Side-chain swaps in a minibinder against a DUF433 protein

A lone lysine stood among the many arginines of the binding site on this target, a bacterial DUF433 domain-containing protein. Histidines and a few hydrophobic side chains made up much of the remaining surface.

Target sequence: MSAVTYAHIEPDEQGRPIVSGTRFKVRLIAQDHVAHGRDAEEIRRHHPGLTLGQIHSALAYYYDHKDEMDRDLEERHRRVDRLRAESASEESPGRRRLRERGLIP

Starting minibinder, 83 residues: DKKKKIKKLIVVLDKIAEELSSQPLYSYKIQKIDDLIDELEDLENGKKASIEDIKEIGEEIINLLKDKPQRDEFIEAFEDFLN

Folding the sequences together gives this model.
């Protein structure tokens, strides 16, 4: 049995997986893949500073740690949704209608 | 209160990141936005966070957004947080 290693992936100072020699988080590559359905070729087109080797290693890392990484992505999403709900209680119906019509961001 | 300002800023940043993710060559912008969210969450949770790093990342995001409609919304929320 051989140990599994990931070329191009290393932990940052907080233990988060990043692409070696950069500060680009594996989580962002996983988010593109999971949330937008992008494969490695499409991810590279949106991230021209990354190589296919780096992207494939990040995806391999993601799938080997899928349960943990999915939980982290879901937690960020749920936290932001909760914060948005708190802000929406303060947003007027008029402002919401303008946003839905694309007249404000 | 500082915590409410942090939460509002995180919401603005997440909104901007979602809007940018559909555009070409967004990689560096998304990375900087995610970096700022991480620092703000650390600050909110009492973890080690640098106000100087937060300012630096925020100014970099302002420059990255200089021709984007989201720039003014970010500046308003960011300066409110700083003051």
């Amino acid at each position: 049995m051989s140990a599994v290693t990931y070329a191009h992936i290393e932990p940052d100072e907080q233990g988060r997986p990043i692409v070696s020699g950069t500060r680009f988080k594996v989580r962002l590559i996983a988010q593109d893949h999971v949330a937008h359905g992008r494969d490695a070729e499409e991810i590279r087109r949106h991230h021209p500073g990354l190589t296919l080797g780096q992207i494939h290693s990040a995806l391999a890392y993601y799938y080997d740690h899928k349960d943990e990484m999915d939980r982290d992505l879901e937690e960020r999403h749920r936290r932001v949704d909760r914060l948005r709900a708190e802000s929406a209680s303060e947003e007027s119906p008029g402002r919401r209608r303008l946003r839905e019509r694309g007249l404000i961001p | 209160d500082k915590k409410k300002k942090i939460k509002k800023l995180i919401v603005v940043l997440d909104k901007i990141a979602e809007e940018l993710s559909s555009q070409p060559l967004y990689s560096y912008k998304i990375q900087k936005i995610d970096d700022l969210i991480d620092e703000l969450e650390d600050l909110e949770n009492g973890k080690k966070a640098s106000i100087e790093d937060i300012k630096e990342i925020g100014e970099e995001i302002i420059n990255l957004l200089k021709d984007k409609p989201q720039r003014d919304e970010f500046i308003e929320a960011f300066e409110d947080f700083l003051n």

All structures and binding changes here were computed, not measured, and reflect how a model judged each variant's interface. At the start, the binder's first helix lay against target Val80, Leu83 and Arg84, while its second presented a row of acidic side chains to target Lys25 and nearby arginines. Each mutant was made from, and compared with, the best design so far, called the baseline.

Swapping aspartate 34 to serine, in the binder's second helix, gave a predicted gain. The aspartate had formed salt bridges with target Lys25, Arg27 and Arg76. Serine hydrogen-bonded to the first two and still touched target Leu28, while binder Asp14 took over the bridge to Arg76. A smaller polar group may have fitted this spot more easily, even without a charge. Ser34 entered the baseline.

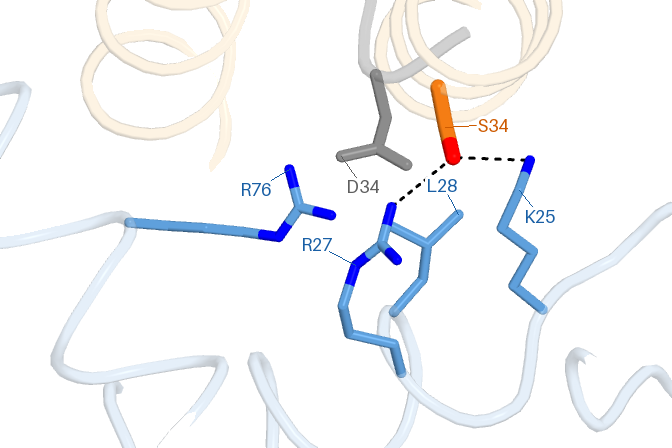
Aspartate 34 (gray) to serine (orange), with target Lys25, Arg27, Leu28 and Arg76 in blue. Only one of the repeated predictions is pictured each time, with dashes for its possible hydrogen bonds; the text goes by what most predictions agree on, which may be fewer bonds.

Changing tyrosine 28 to arginine, in the same helix, was predicted to boost binding. Neither side chain held a steady contact with the target, so the contacts did not explain the improvement. Arg28 was carried forward.

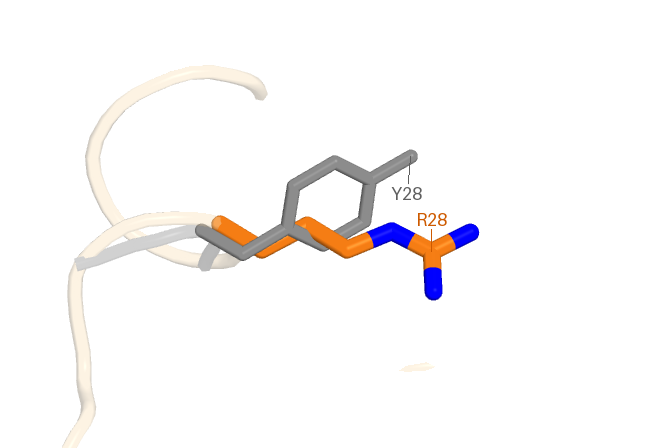
Tyrosine 28 to arginine, with no target residue near enough to be drawn.

The swap of serine 34 to arginine ranked far worse. Serine had hydrogen-bonded to target Lys25 and rested against Leu28, whereas the mutant could not be placed reliably on the target. A long, positive side chain was probably ill suited to so basic a patch. Ser34 stayed.

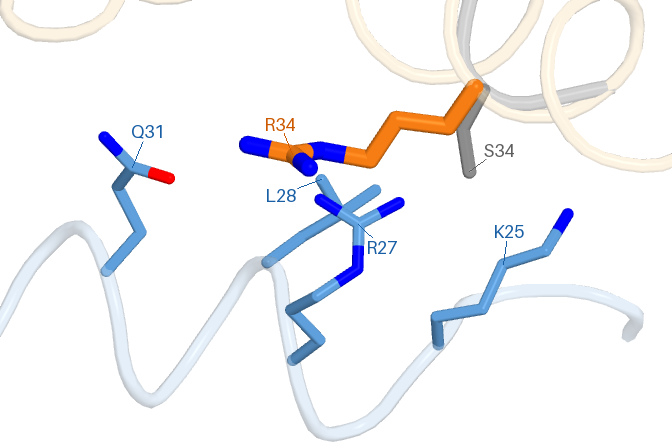
Serine 34 to arginine, laid onto the earlier pose, with target Lys25, Arg27, Leu28 and Gln31.

Turning proline 24 to glutamate, in the loop between the binder's first two helices, left the ranking about level. Proline had only grazed target His46, and glutamate found no lasting partner, which suggested that this side chain contributed little. The swap was not kept.

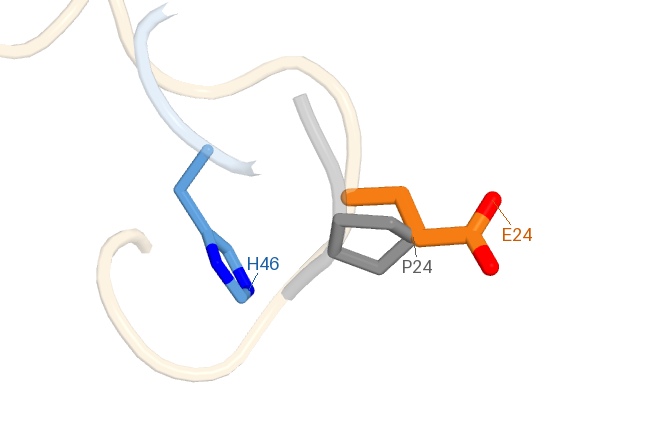
Proline 24 to glutamate, beside target His46.

With glutamate 41 to aspartate, in the second helix, the modelled interaction got weaker. Glutamate had bridged target Arg16 and Arg76; aspartate paired with Arg76 and Arg79, and the binder shifted, taking its Ser34 off target Leu28. Since the charge was unchanged, the shorter reach was the likely cause. Glu41 remained.

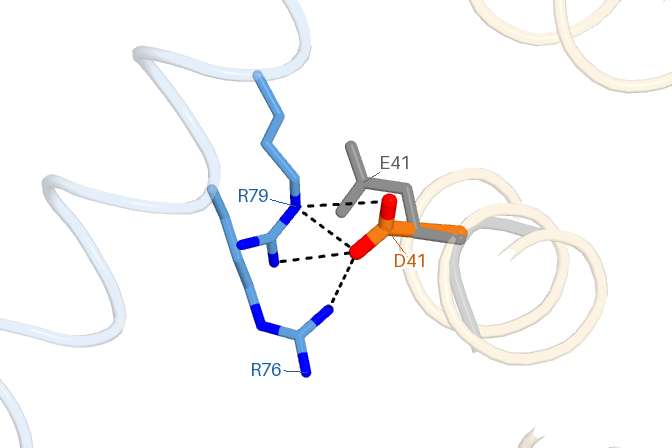
Glutamate 41 to aspartate, with the old binder laid onto the new pose beside target Arg76 and Arg79.

Combining glutamate 18 to tyrosine with tyrosine 26 to tryptophan brought a predicted loss. On the first helix, Tyr18 lay against target His36 and His77 but gave up a salt bridge to Arg84. On the second, Tyr26 had hydrogen-bonded to target Asp32, Arg38 and His47, while tryptophan held no stable contact. Either swap could have been responsible, and both were dropped.

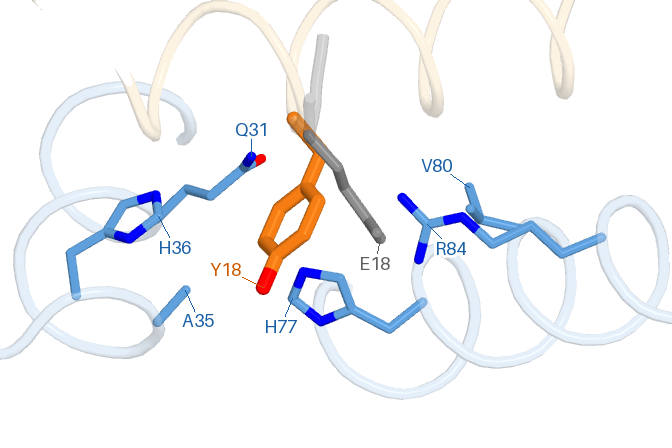
Glutamate 18 to tyrosine, with target His36, His77, Val80 and Arg84.

A mutant carrying serine 21 to threonine and serine 27 to lysine ranked far worse and was discarded. Thr21, on the first helix, kept hydrogen bonds to target His36 and Arg38. Lys27, on the second, still touched target His47 but lacked serine's hydrogen bond to it. That loss may have mattered, although the pair did not separate the two effects.

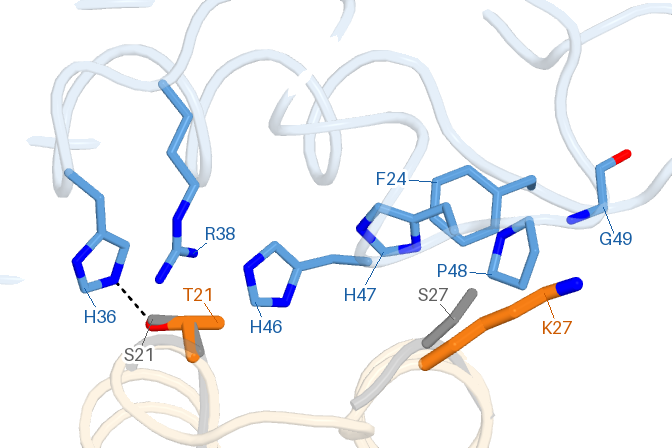
Serine 21 to threonine and serine 27 to lysine, with target His36, Arg38, His46 and His47.

Together, glutamate 18 to tryptophan and aspartate 35 to glutamate strengthened the modelled interaction. Trp18 packed against target His77, replacing a hydrogen bond there and contacts with Val80 and Arg84. On the second helix, the longer acid at position 35 bridged to target Arg23 instead of Lys25. Ring packing, the new ion pair or both may have helped, and both swaps joined the baseline.

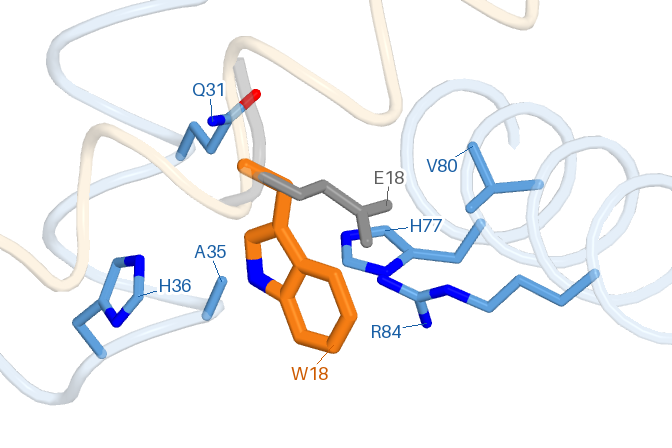
Glutamate 18 to tryptophan, with target His36, His77, Val80 and Arg84.

Pairing glutamate 35 to tyrosine with aspartate 42 to glutamine made little predicted difference. Tyr35 still leaned on target Arg23 without the salt bridge, and Gln42, farther along the helix, lost a bridge to target Arg16. Binder Asp38 gained one to Arg23, perhaps in partial compensation. The baseline was unchanged.

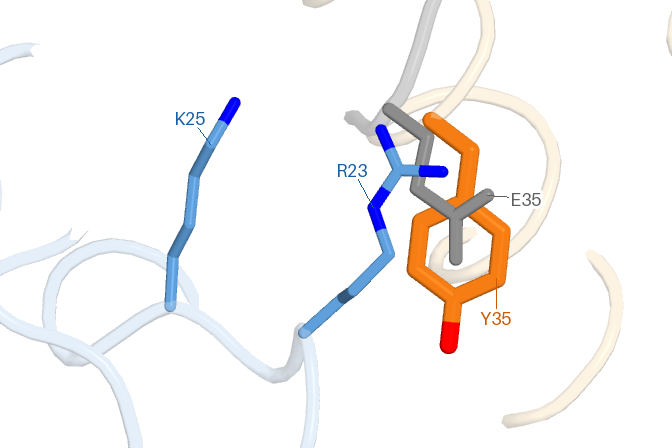
Glutamate 35 to tyrosine, near target Arg23 and Lys25.

Changing aspartate 38 to methionine caused a large predicted loss. From the second helix, the aspartate had bridged target Arg16 and Lys25, despite lying near the target's acidic Asp12. Methionine packed against target Ile18, Arg23 and Lys25, but nonpolar contact apparently could not replace charge pairing. Asp38 was retained.

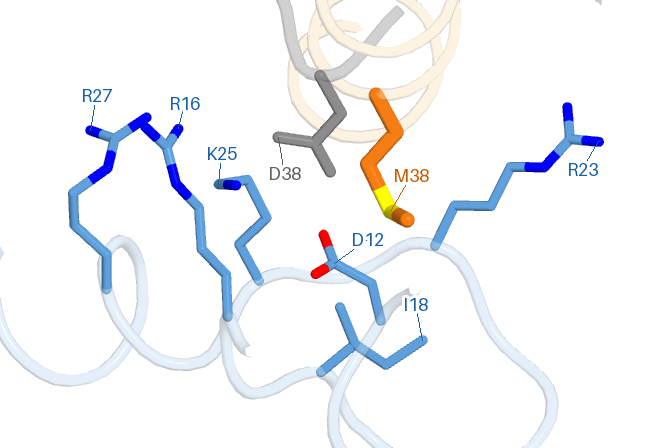
Aspartate 38 to methionine, with target Asp12, Arg16, Ile18, Arg23 and Lys25.

The swap of serine 27 to histidine was predicted to diminish binding sharply. The ring touched target His47 and Pro48 but lost the hydrogen bond to His47, and neighboring binder Tyr26 no longer packed against target Asp32 and Arg38. Extra bulk here seemed to disturb the residue next door as well, and serine stayed.

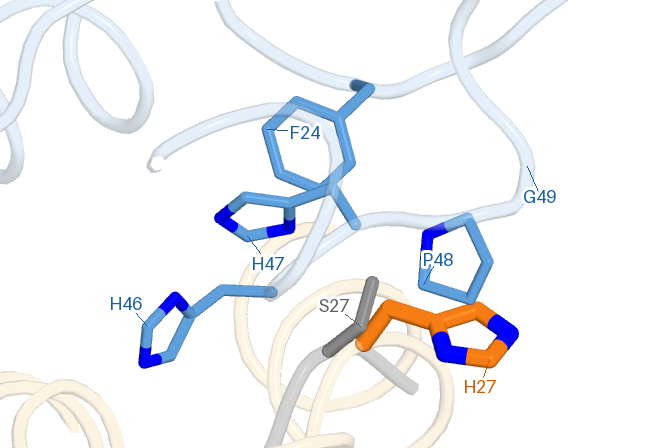
Serine 27 to histidine, with target Phe24, His46, His47 and Pro48.

Converting binder glutamine 31 to isoleucine, in the second helix, ranked worse and was not adopted. Both side chains lay against target Phe24, so the contacts offered no clear reason. Facing an aromatic ring did not by itself make a hydrophobic residue the better choice.

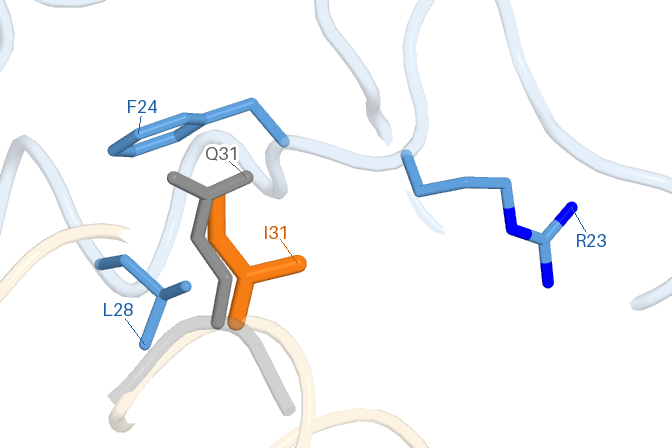
Glutamine 31 to isoleucine, with target Arg23, Phe24 and Leu28.

With tyrosine 26 to phenylalanine and glutamine 31 to arginine, the modelled interaction got much weaker. Lacking the hydroxyl, Phe26 lost the hydrogen bonds to target Asp32 and Arg38 and merely brushed His46. Arg31 scarcely met target Phe24. Both positions lost contact, so neither could take the blame alone, and the pair was set aside.

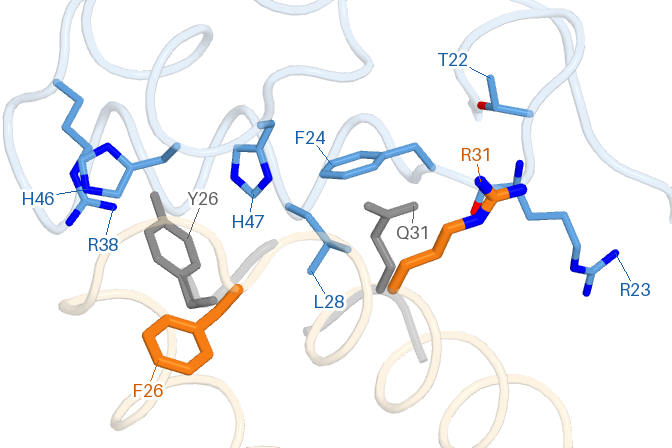
Tyrosine 26 to phenylalanine and glutamine 31 to arginine, with target Arg23, Phe24, Arg38, His46 and His47.

Swapping valine 11 to arginine and lysine 15 to phenylalanine, both on the first helix, produced a steep predicted loss. Val11 had rested on target Arg79, Val80 and Leu83, and Lys15 on Val80. The mutant had no dependable bound arrangement, leaving crowding or charge repulsion as conjectures. Neither swap was kept.

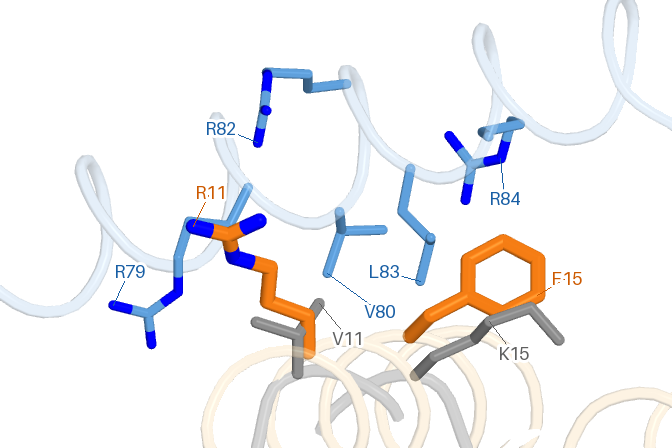
Valine 11 to arginine and lysine 15 to phenylalanine, with target Arg79, Val80, Leu83 and Arg84.

The mutant with serine 34 to asparagine ranked far worse. Asparagine kept the contact with target Leu28 and added a hydrogen bond to Arg27, yet binder Asp14 and Tyr26 both lost packing elsewhere. Serine, which stayed, had now outranked aspartate, arginine and asparagine, suggesting that small size mattered more here than additional polar contacts.

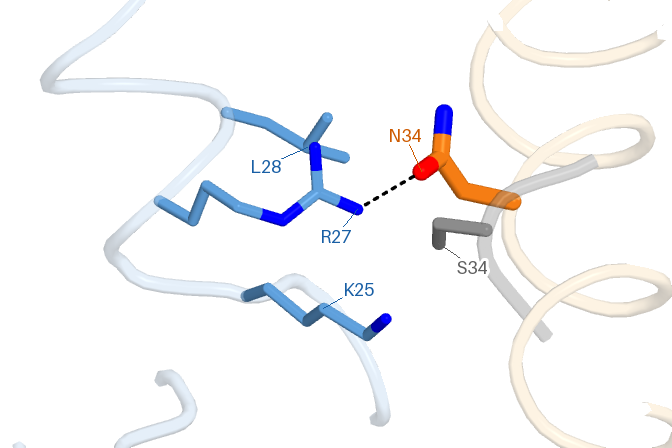
Serine 34 to asparagine, with target Lys25, Arg27 and Leu28.

Changing serine 27 to valine greatly weakened the modelled interaction, and the baseline held. No trustworthy placement emerged from which to read new contacts. Valine is branched and has no hydroxyl to offer target His47, so, as with lysine and histidine, either bulk or the missing hydrogen bond could have been at fault.

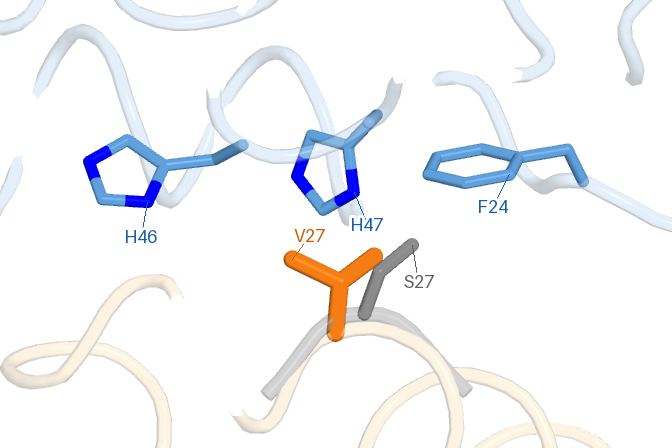
Serine 27 to valine, laid onto the earlier pose, with target Phe24, His46 and His47.

Joining tyrosine 26 to glutamine with aspartate 38 to leucine led to a large predicted loss. Gln26 made no persistent contact, while Leu38 lay against target Arg16, Arg23 and Lys25 but could form no salt bridges. The effects were not separable, though both echoed earlier mutants at these positions. The pair was rejected.

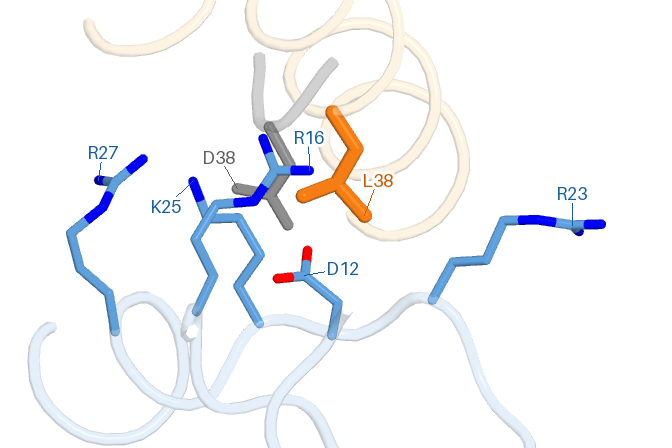
Aspartate 38 to leucine, with target Asp12, Arg16, Arg23, Lys25 and Arg27.

The combination of glutamine 31 to tyrosine and lysine 32 to tryptophan ranked far worse. Tyr31 touched target Arg23 instead of Phe24, and Trp32 found no steady partner. Removing the binder's lysine from beside the positive Arg23 might have relieved repulsion, but any benefit was evidently outweighed. Neither swap was carried forward.

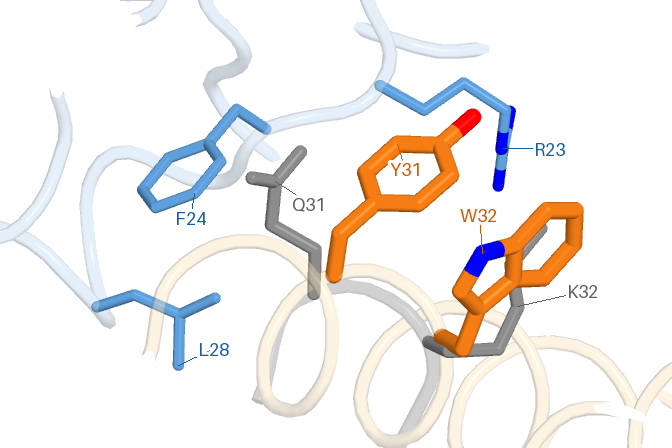
Glutamine 31 to tyrosine and lysine 32 to tryptophan, with target Arg23, Phe24 and Leu28.

The best design overall carried Trp18, Arg28, Ser34 and Glu35. It ranked far better than the start, and its interface was predicted with confidence.

Final sequence: DKKKKIKKLIVVLDKIAWELSSQPLYSRKIQKISELIDELEDLENGKKASIEDIKEIGEEIINLLKDKPQRDEFIEAFEDFLN

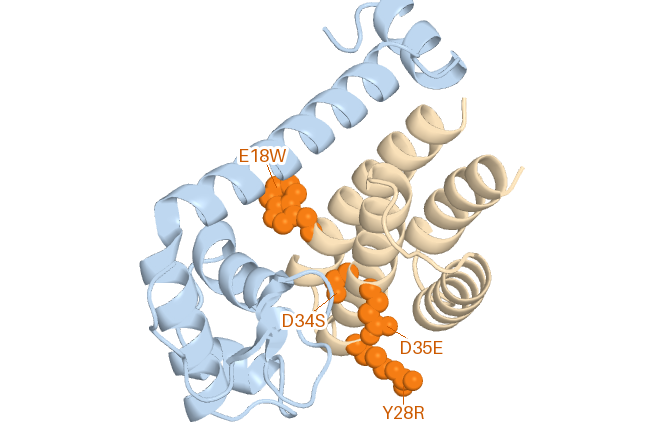
The final complex, with the target pale blue, the binder pale orange and side chains that differ from the start as orange spheres.

The predictions favored a binder whose second helix met this basic surface with well-placed acids: Asp38 for target Arg16 and Lys25, and Glu41, with its full reach, for target Arg16 and Arg76. On the same helix they preferred small serines at positions 27 and 34, facing target His47 and Leu28 respectively, and glutamine at 31 against target Phe24. Binder Tyr26 supplied both a ring and hydrogen bonds to target Asp32 and Arg38, although it was only ever replaced alongside another residue.

On the first helix, the favored design kept Val11 and Lys15 against the patch around target Val80, Asp14 paired with target Arg76, and Ser21 bonded to target His36. Binder Trp18 and Glu35 were supported only as a pair, and Arg28 helped without an evident contact. What the predictions argued against was enlarging binder positions 27 or 34, making 38 hydrophobic, shortening 41, or trading the polar side chain at 31 for a greasy one.